Client: How can a highly charged minibinder grip a site where methionines and aromatic rings lie among acidic and basic side chains? The target is a protein, possibly a single domain, from the DpAV4 genome (Diadromus pulchellus ascovirus 4a).

Target: MLTISIDVGIKNYAVLLVENERPVLVVNLNMMPYSAPKLKTELDRIIGDKEVQTVIVERQMVQSHAIYRVASHTEMYFAMAHPSAEYIVCDPKLKDLKGVKGYAARKTKAIECAKKYLQEEGMLDILASIDAHKKKDDMCDAICQWLWFCANRVKKFNVTIK

Starting binder: DRDDRGRDDRDRDRDRRRRREFEPLYAYQRRRSREITERLREKLGEGDAEEARRYLQQLLNLRDFAEELERAQR

This is the structural model for those sequences.
């Protein structure tokens, strides 16, 4: 059973696969030139026959027409290929890091948080995948998105106050 | 002429595979399109042109995904 976290883009379409609460793969896909068959082909290749439980994506702004189209297509792909999966659209504001302002600072903080997590968990192969890519922030964003989802799930269950 | 029956059988088999593969997509598209159309009508009634444009674009995006995939299956 997979949980999939996606940072939607065209040149940088980042996908994190998580199996049994452990990251097993992170990739940054180049979808240029973009087409719906290319999206399907790439996601089919990465996911294979594995069962998908949850998909997590970030809500996209309509002003980014091309990326908004890819995000809509991502939703449709999972509805077609993995209809039993829960498809979760995250509000970007819910992922805001405390005390971090501005886009550049959030980007740097996300990279730091993702790498710290991976180092602490000994996931050196995932770290190597990130470091091999020139543009690291997209994959780190996908990882931080999943970490946020986990933390909010646990927080909801652990709301017990004395 | 004598090949017509064979071609028809292959066409029917291809159509059956396509229907099975795409049925979840078509069911989702029909349901989702109704939901989005409802929200589009609400935003037009409220005068929120930006959100109305967003829902309209979403409807177009759902449709063109299915069209692109069907074209590629030939």
């Amino acid at each position: 059973m997979l949980t999939i976290s996606i940072d939607v883009g065209i040149k940088n379409y980042a996908v994190l696969l998580v199996e049994n609460e452990r990251p097993v793969l992170v990739v940054n896909l180049n979808m240029m030139p973009y087409s719906a068959p290319k999206l399907k082909t790439e996601l089919d290749r990465i996911i294979g026959d594995k069962e998908v439980q949850t998909v997590i994506v970030e809500r996209q702004m309509v002003q980014s027409h091309a990326i908004y189209r890819v995000a809509s297509h991502t939703e449709m792909y999972f509805a077609m290929a993995h209809p039993s999966a829960e498809y979760i659209v995250c509000d970007p504001k819910l992922k805001d890091l405390k005390g971090v302002k501005g886009y550049a600072a959030r980007k740097t903080k996300a990279i730091e948080c993702a790498k710290k997590y991976l180092q602490e968990e000994g996931m050196l192969d995932i770290l190597a995948s990130i470091d091999a890519h020139k543009k690291k922030d997209d994959m780190c964003d996908a990882i931080c998105q999943w970490l946020w989802f986990c933390a909010n799930r646990v927080k909801k269950f652990n709301v017990t106050i004395k | 002429d004598r090949d017509d029956r064979g071609r028809d059988d292959r066409d029917r088999d291809r159509d059956r595979r396509r229907r099975r593969e795409f049925e979840p997509l078509y069911a989702y598209q029909r349901r989702r399109s109704r939901e989005i159309t409802e929200r589009l009508r609400e935003k037009l009634g409220e005068g929120d042109a930006e959100e109305a444009r967003r829902y309209l674009q979403q409807l177009l995006n759902l449709r063109d995904f299915a069209e692109e995939l069907e074209r590629a299956q030939r």

Consultant: Its two helices must cover nonpolar surface while giving polar groups suitable partners. All structures and outcomes here are computed predictions, untested by experiment. Each variant is compared with the parent sequence, the best design so far.

Client: What does L69E do? Binder Leu69 rests against target Ala36, Pro37, Lys40 and Met80.

Consultant: Predicted affinity falls sharply, and no reliable binding arrangement emerges. In this background, losing leucine's nonpolar contacts may be costly.

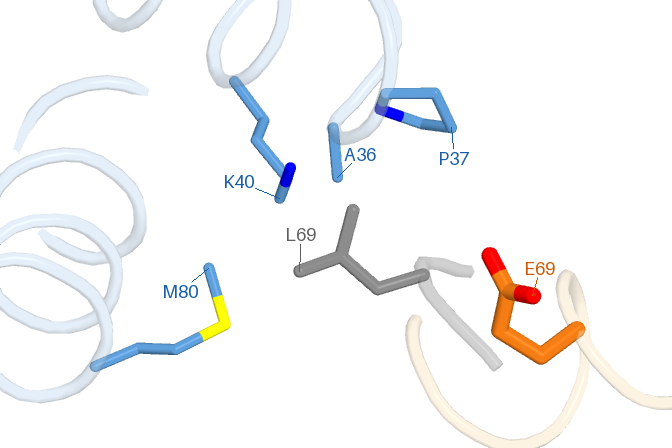
L69E overlaid on the parent pose, with the old side chain gray, the new one orange, and target Ala36, Pro37, Lys40 and Met80 blue. In every panel, a dashed line is a polar contact in that particular model; the discussion ignores those that don't recur across predictions.

Client: And E50Q with E68Y? Glu50 hydrogen-bonds to target Gln63, while Glu68 bonds to the target's Ala36 backbone and pairs with its Arg69.

Consultant: The calculation strongly disfavors this variant and cannot place it confidently. Losing the salt bridge is a plausible cause, though neither change is isolated.

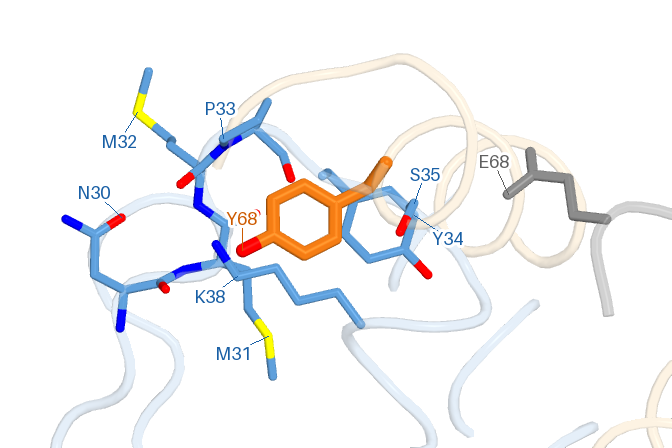
E68Y overlaid on the parent pose, with target Met32, Pro33, Tyr34 and Ser35.

Client: What about E21V, R54W and F65T? Glu21 has no steady partner. Arg54 touches target Val62, Tyr68 and the like-charged Arg59, and Phe65 meets target Ala36, His73, Met76 and Tyr77.

Consultant: Predicted binding is greatly reduced, with no dependable pose. Threonine probably cannot fill the phenyl ring's space, but the other changes may contribute.

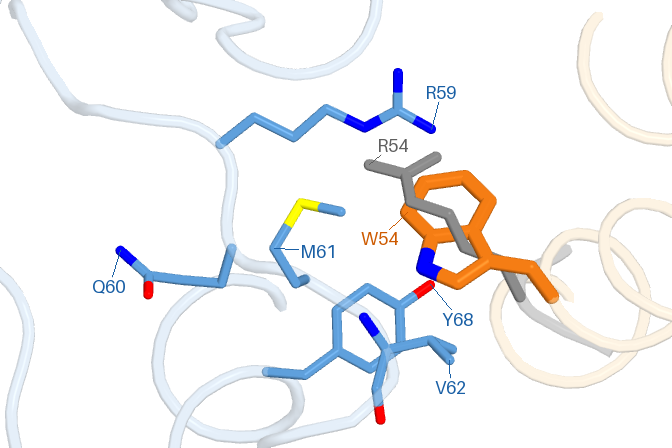
R54W with target Arg59, Val62 and Tyr68.

Client: How do R32E, F65M and E68R fare? Arg32 pairs with target Glu75 and Glu68 with target Arg69, while Phe65 covers the patch around target Met76.

Consultant: The variant is far less likely to bind, by the model. Its placement is uncertain, but both charge reversals could turn attraction into repulsion.

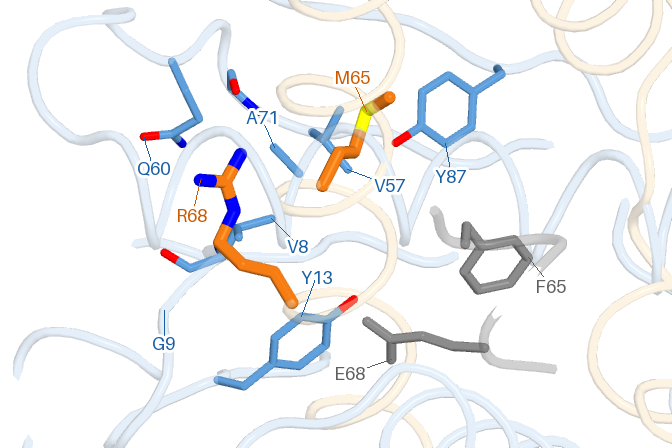
F65M and E68R overlaid on the parent pose, with target Tyr13, Glu58, Gln60 and Tyr87.

Client: What of R54F, A66V and L69E? Arg54 lies beside target Arg59, Ala66 has no steady contact, and Leu69 touches the patch around target Pro37.

Consultant: Predicted affinity rises, and this becomes the parent sequence. Phe54 lies against target Arg59, Val62 and Tyr68, keeping a backbone hydrogen bond to Tyr68, and binder Arg53 now reaches Val62. Val66 and Glu69 only graze the target. Relief of charge repulsion at position 54 may explain the gain, although the changes come together. L69E, disfavored alone, is carried along.

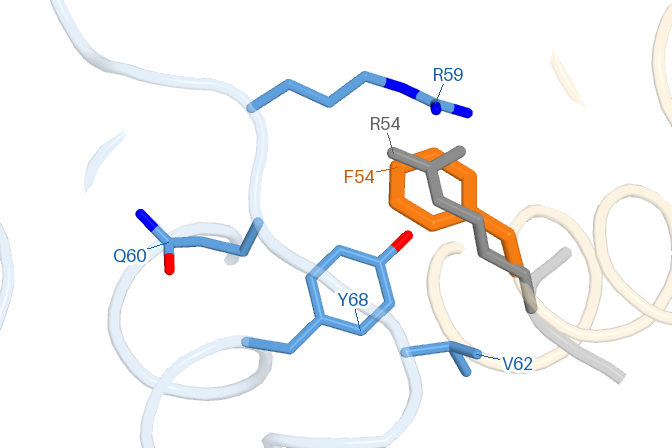
R54F with target Arg59, Gln60, Val62 and Tyr68.

Client: And L25M with Y55L? Leu25 touches target Met76 and Met80, while Tyr55 brushes target Arg59.

Consultant: Predicted binding is reduced. Met25 keeps only Met80, Leu55 has no steady partner, and binder Gln29 and Glu50 lose their contacts with target Met76 and Gln63. Thinner coverage may be responsible.

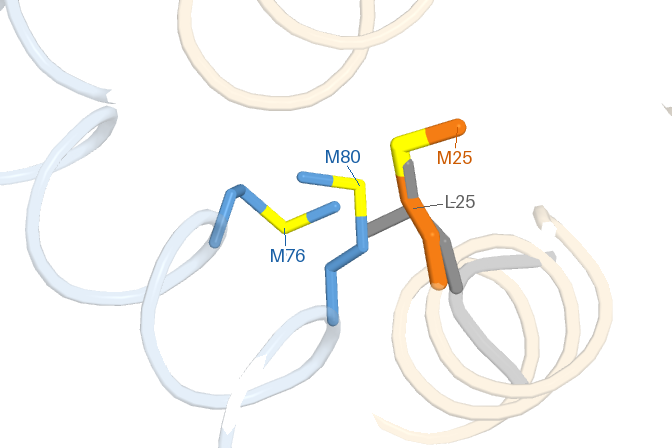
L25M with target Met76 and Met80.

Client: What happens with R39V and Q57E? Arg39 makes no lasting contact, and Gln57 lies against target His65 and Tyr68.

Consultant: Predicted affinity falls steeply. No trustworthy pose remains, so contacts cannot explain why.

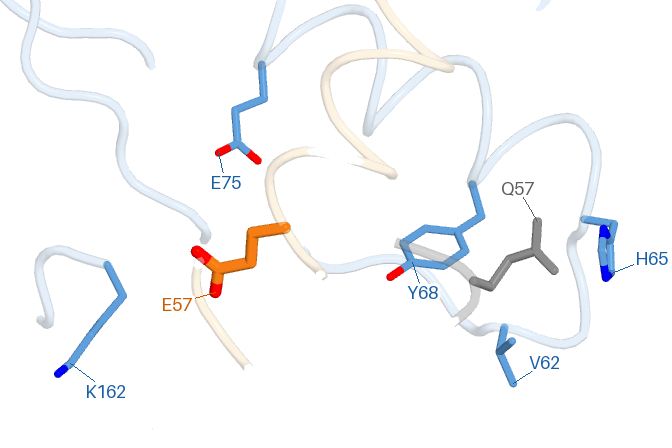
Q57E overlaid on the parent pose, with target Val62, His65, Tyr68 and Glu75.

Client: Take Q57M with Q58E. Both glutamines touch target Tyr68, and Gln57 also meets target His65.

Consultant: The pair is strongly disfavored by the calculation, leaving the binding geometry unresolved. One possibility is that Glu58 repels target Glu75.

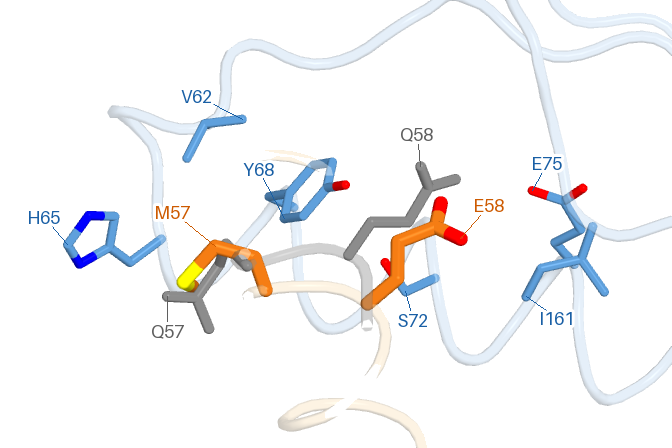
Q57M and Q58E with target His65, Tyr68, Ser72 and Glu75.

Client: How about Y28F, F65L and E69K? Tyr28 hydrogen-bonds to target Glu75, Phe65 sits against the target's Met76 and Tyr77, and Glu69 skims target Lys40.

Consultant: Together they are predicted to destabilize the complex greatly, and no clear pose emerges. The missing hydroxyl, the lost ring at position 65 or a positive charge near Lys40 could each matter.

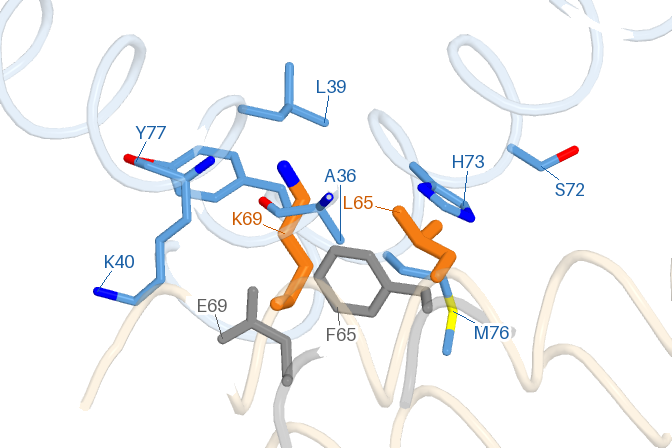
F65L and E69K overlaid on the parent pose, with target Ala36, Lys40, His73, Met76 and Tyr77.

Client: What does Q58Y do? Gln58 touches target Tyr68.

Consultant: Predicted binding is improved, and the change joins the parent sequence. Tyr58 spreads over target Ser72, Glu75 and Met76 and hydrogen-bonds to Glu75. Binder Tyr28 gives up Glu75 and gains target Met80. Tyrosine seems to suit this mixed surface, offering a ring for methionine and a hydroxyl for the carboxylate.

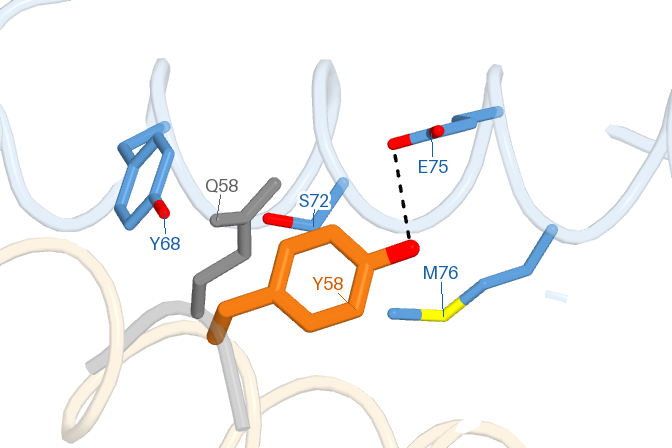
Q58Y with target Tyr68, Ser72, Glu75 and Met76.

Client: And D64S? Asp64 forms a salt bridge with target Arg69 and a hydrogen bond with target His73.

Consultant: Predicted affinity falls sharply. Ser64 keeps the hydrogen bond but loses the salt bridge, and new contacts elsewhere do not compensate. This single change suggests that the negative charge matters.

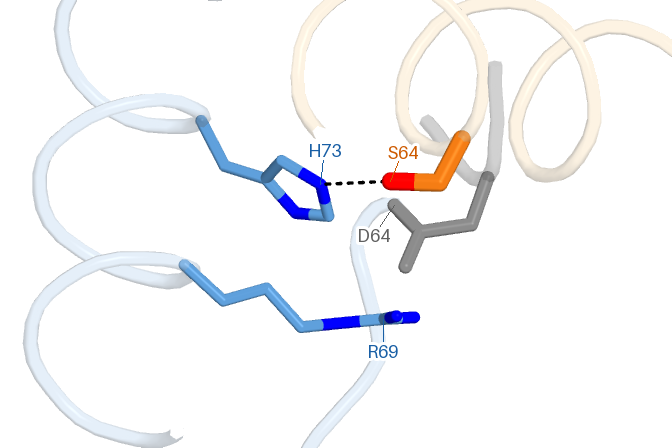
D64S with target Arg69 and His73.

Client: Consider F54Q with Q57V. Phe54 meets target Arg59 and Tyr68, and Gln57 meets target Val62 and Tyr68.

Consultant: By the model, this variant is much less likely to bind. Val57 keeps the same partners, while Gln54 leaves Arg59 and hydrogen-bonds to the target backbone at Gln60 and Val62. Those bonds may not repay the loss of an aromatic face, though valine could share the blame.

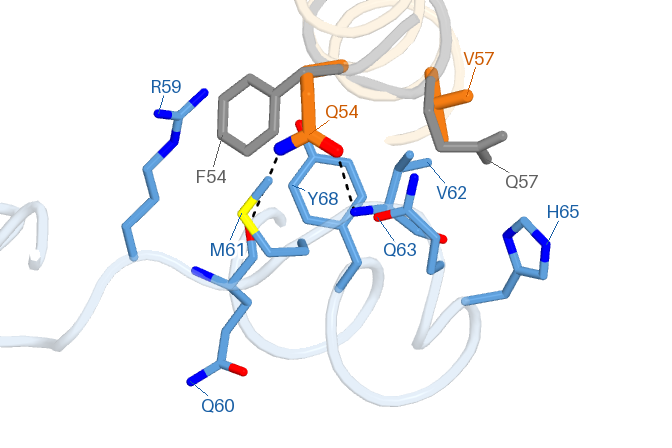
F54Q and Q57V with target Arg59, Gln60, Val62 and Tyr68.

Client: What about L25I, F54L and L62D? Leu25 touches target Met80, Phe54 target Arg59 and Tyr68, and Leu62 target Met76.

Consultant: The calculation heavily disfavors them and finds no convincing arrangement. Burying aspartate against methionine is a likely penalty, inseparable here from the other changes.

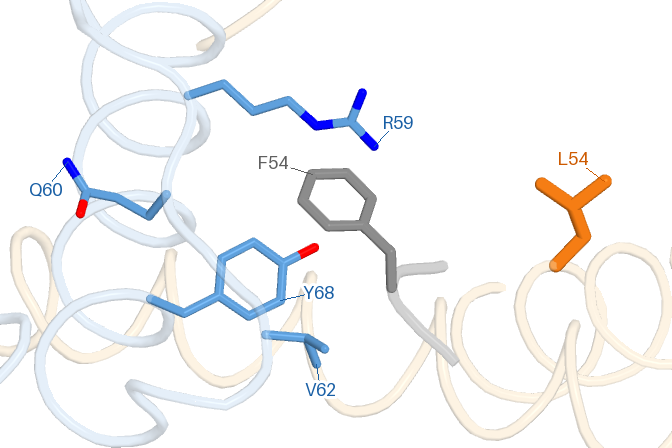
F54L overlaid on the parent pose, with target Arg59, Val62 and Tyr68.

Client: And Q57R with Y58E? Gln57 contacts target Val62 and Tyr68, while Tyr58 covers target Ser72 and Met76 and bonds to Glu75.

Consultant: Predicted binding is greatly reduced. Arg57 hydrogen-bonds to target His65 and Glu58 to target Tyr68, but Glu58 also sits near the like-charged Glu75. Repulsion and the lost ring probably outweigh those bonds, consistent with the earlier Glu58 variant.

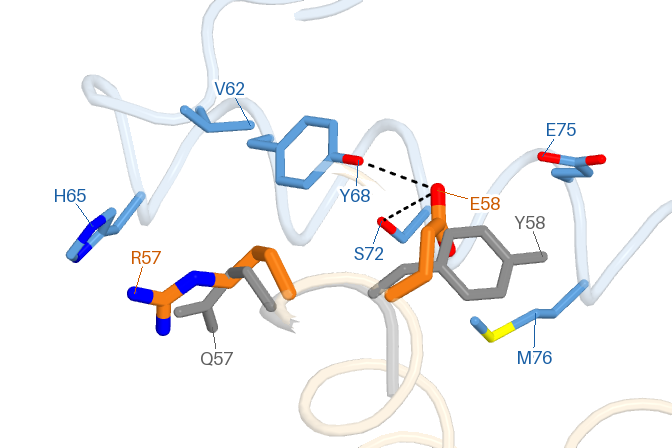
Q57R and Y58E with target His65, Tyr68, Glu75 and Met76.

Client: How do P24N and R32K fare? Pro24 grazes target Met80, and Arg32 pairs with target Glu75.

Consultant: They are predicted to stabilize the complex, and both enter the parent sequence. Asn24 hydrogen-bonds to the Met80 backbone and nestles against Met80 and target Pro83, while Lys32 scarcely reaches Glu75. Binder Glu21 gains a salt bridge with target Lys40, though it also nears target Asp44. The first helix may sit better, but neither change can be credited alone.

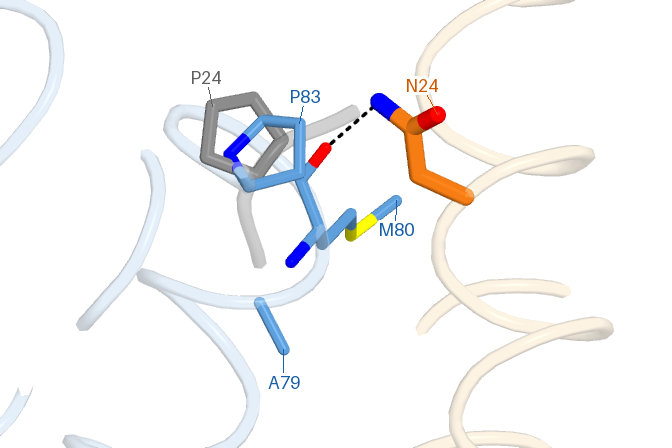
P24N with target Ala79, Met80 and Pro83, the old binder overlaid on the new pose.

Client: What of E51R, F65Q and E68I? Glu51 pairs with target Arg59, Glu68 with target Arg69, and Phe65 touches target Ala36, His73, Met76, Tyr77 and Met80.

Consultant: Predicted affinity falls a long way, and the pose becomes unreliable. Removing salt bridges while making a central nonpolar contact polar is the probable cause.

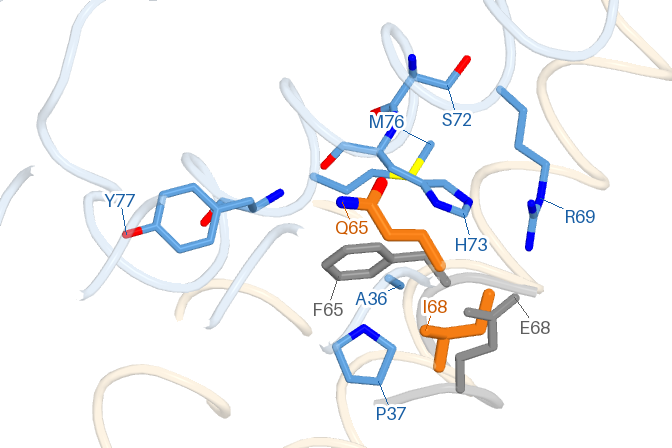
F65Q and E68I overlaid on the parent pose, with target Ala36, Arg69, His73, Met76 and Tyr77.

Client: And E21I with N61I? Glu21 pairs with target Lys40. Asn61 touches target Arg69, hydrogen-bonds to target Ser72 and has a backbone hydrogen bond with target His73.

Consultant: This variant is strongly disfavored by the calculation. Ile21 touches target Met80, and Ile61 meets target Tyr68, Arg69, Ser72 and Met76, but the old polar bonds vanish, as does binder Asp64's bridge to Arg69. Nonpolar contact apparently cannot replace them.

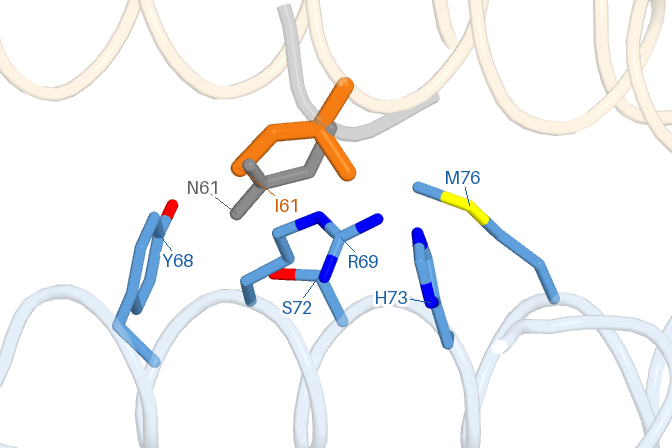
N61I with target Tyr68, Arg69, Ser72, His73 and Met76.

Client: Which design comes out best overall?

Consultant: The one carrying P24N, R32K, R54F, Q58Y, A66V and L69E. Its predicted binding is greatly improved over the start, and its interface is modelled with confidence.

Final binder: DRDDRGRDDRDRDRDRRRRREFENLYAYQRRKSREITERLREKLGEGDAEEARFYLQYLLNLRDFVEEEERAQR

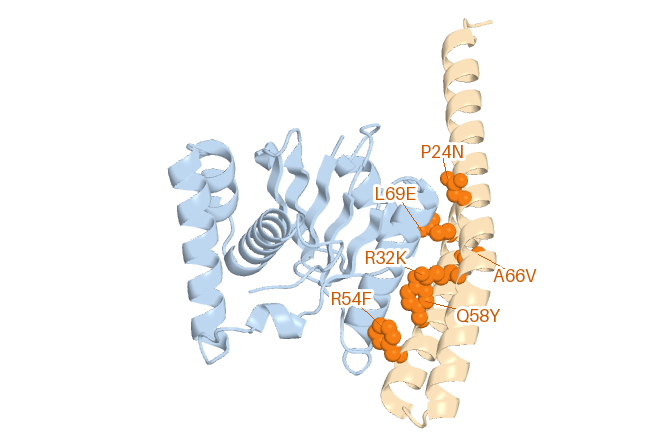
The final complex, with the target pale blue, the binder pale orange and side chains that differ from the start as orange spheres.

Client: So what does this target want from a binder?

Consultant: The predictions favor aromatic side chains along the second helix: Phe54 against target Arg59, Val62 and Tyr68, Tyr58 reaching target Glu75 and Met76, and Phe65 among target His73, Met76 and Tyr77. Binder Leu62 and Leu25 add cover for the target's methionines.

They also favor matched polar partners: binder Asp64 and Glu68 for target Arg69, Glu51 for target Arg59, Glu21 for target Lys40, Asn61 for target Ser72, and Asn24 for the target's Met80 backbone. Tyr58 and Asp64 have the clearest support, from single changes; the rest is inferred from contacts and combined changes.

The calculations argue against an acid at binder position 58 or 62, giving up the rings at 54 and 65, and trading matched polar groups for nonpolar bulk. Position 69 stays ambiguous, since glutamate there is strongly disfavored alone yet tolerated alongside R54F and A66V.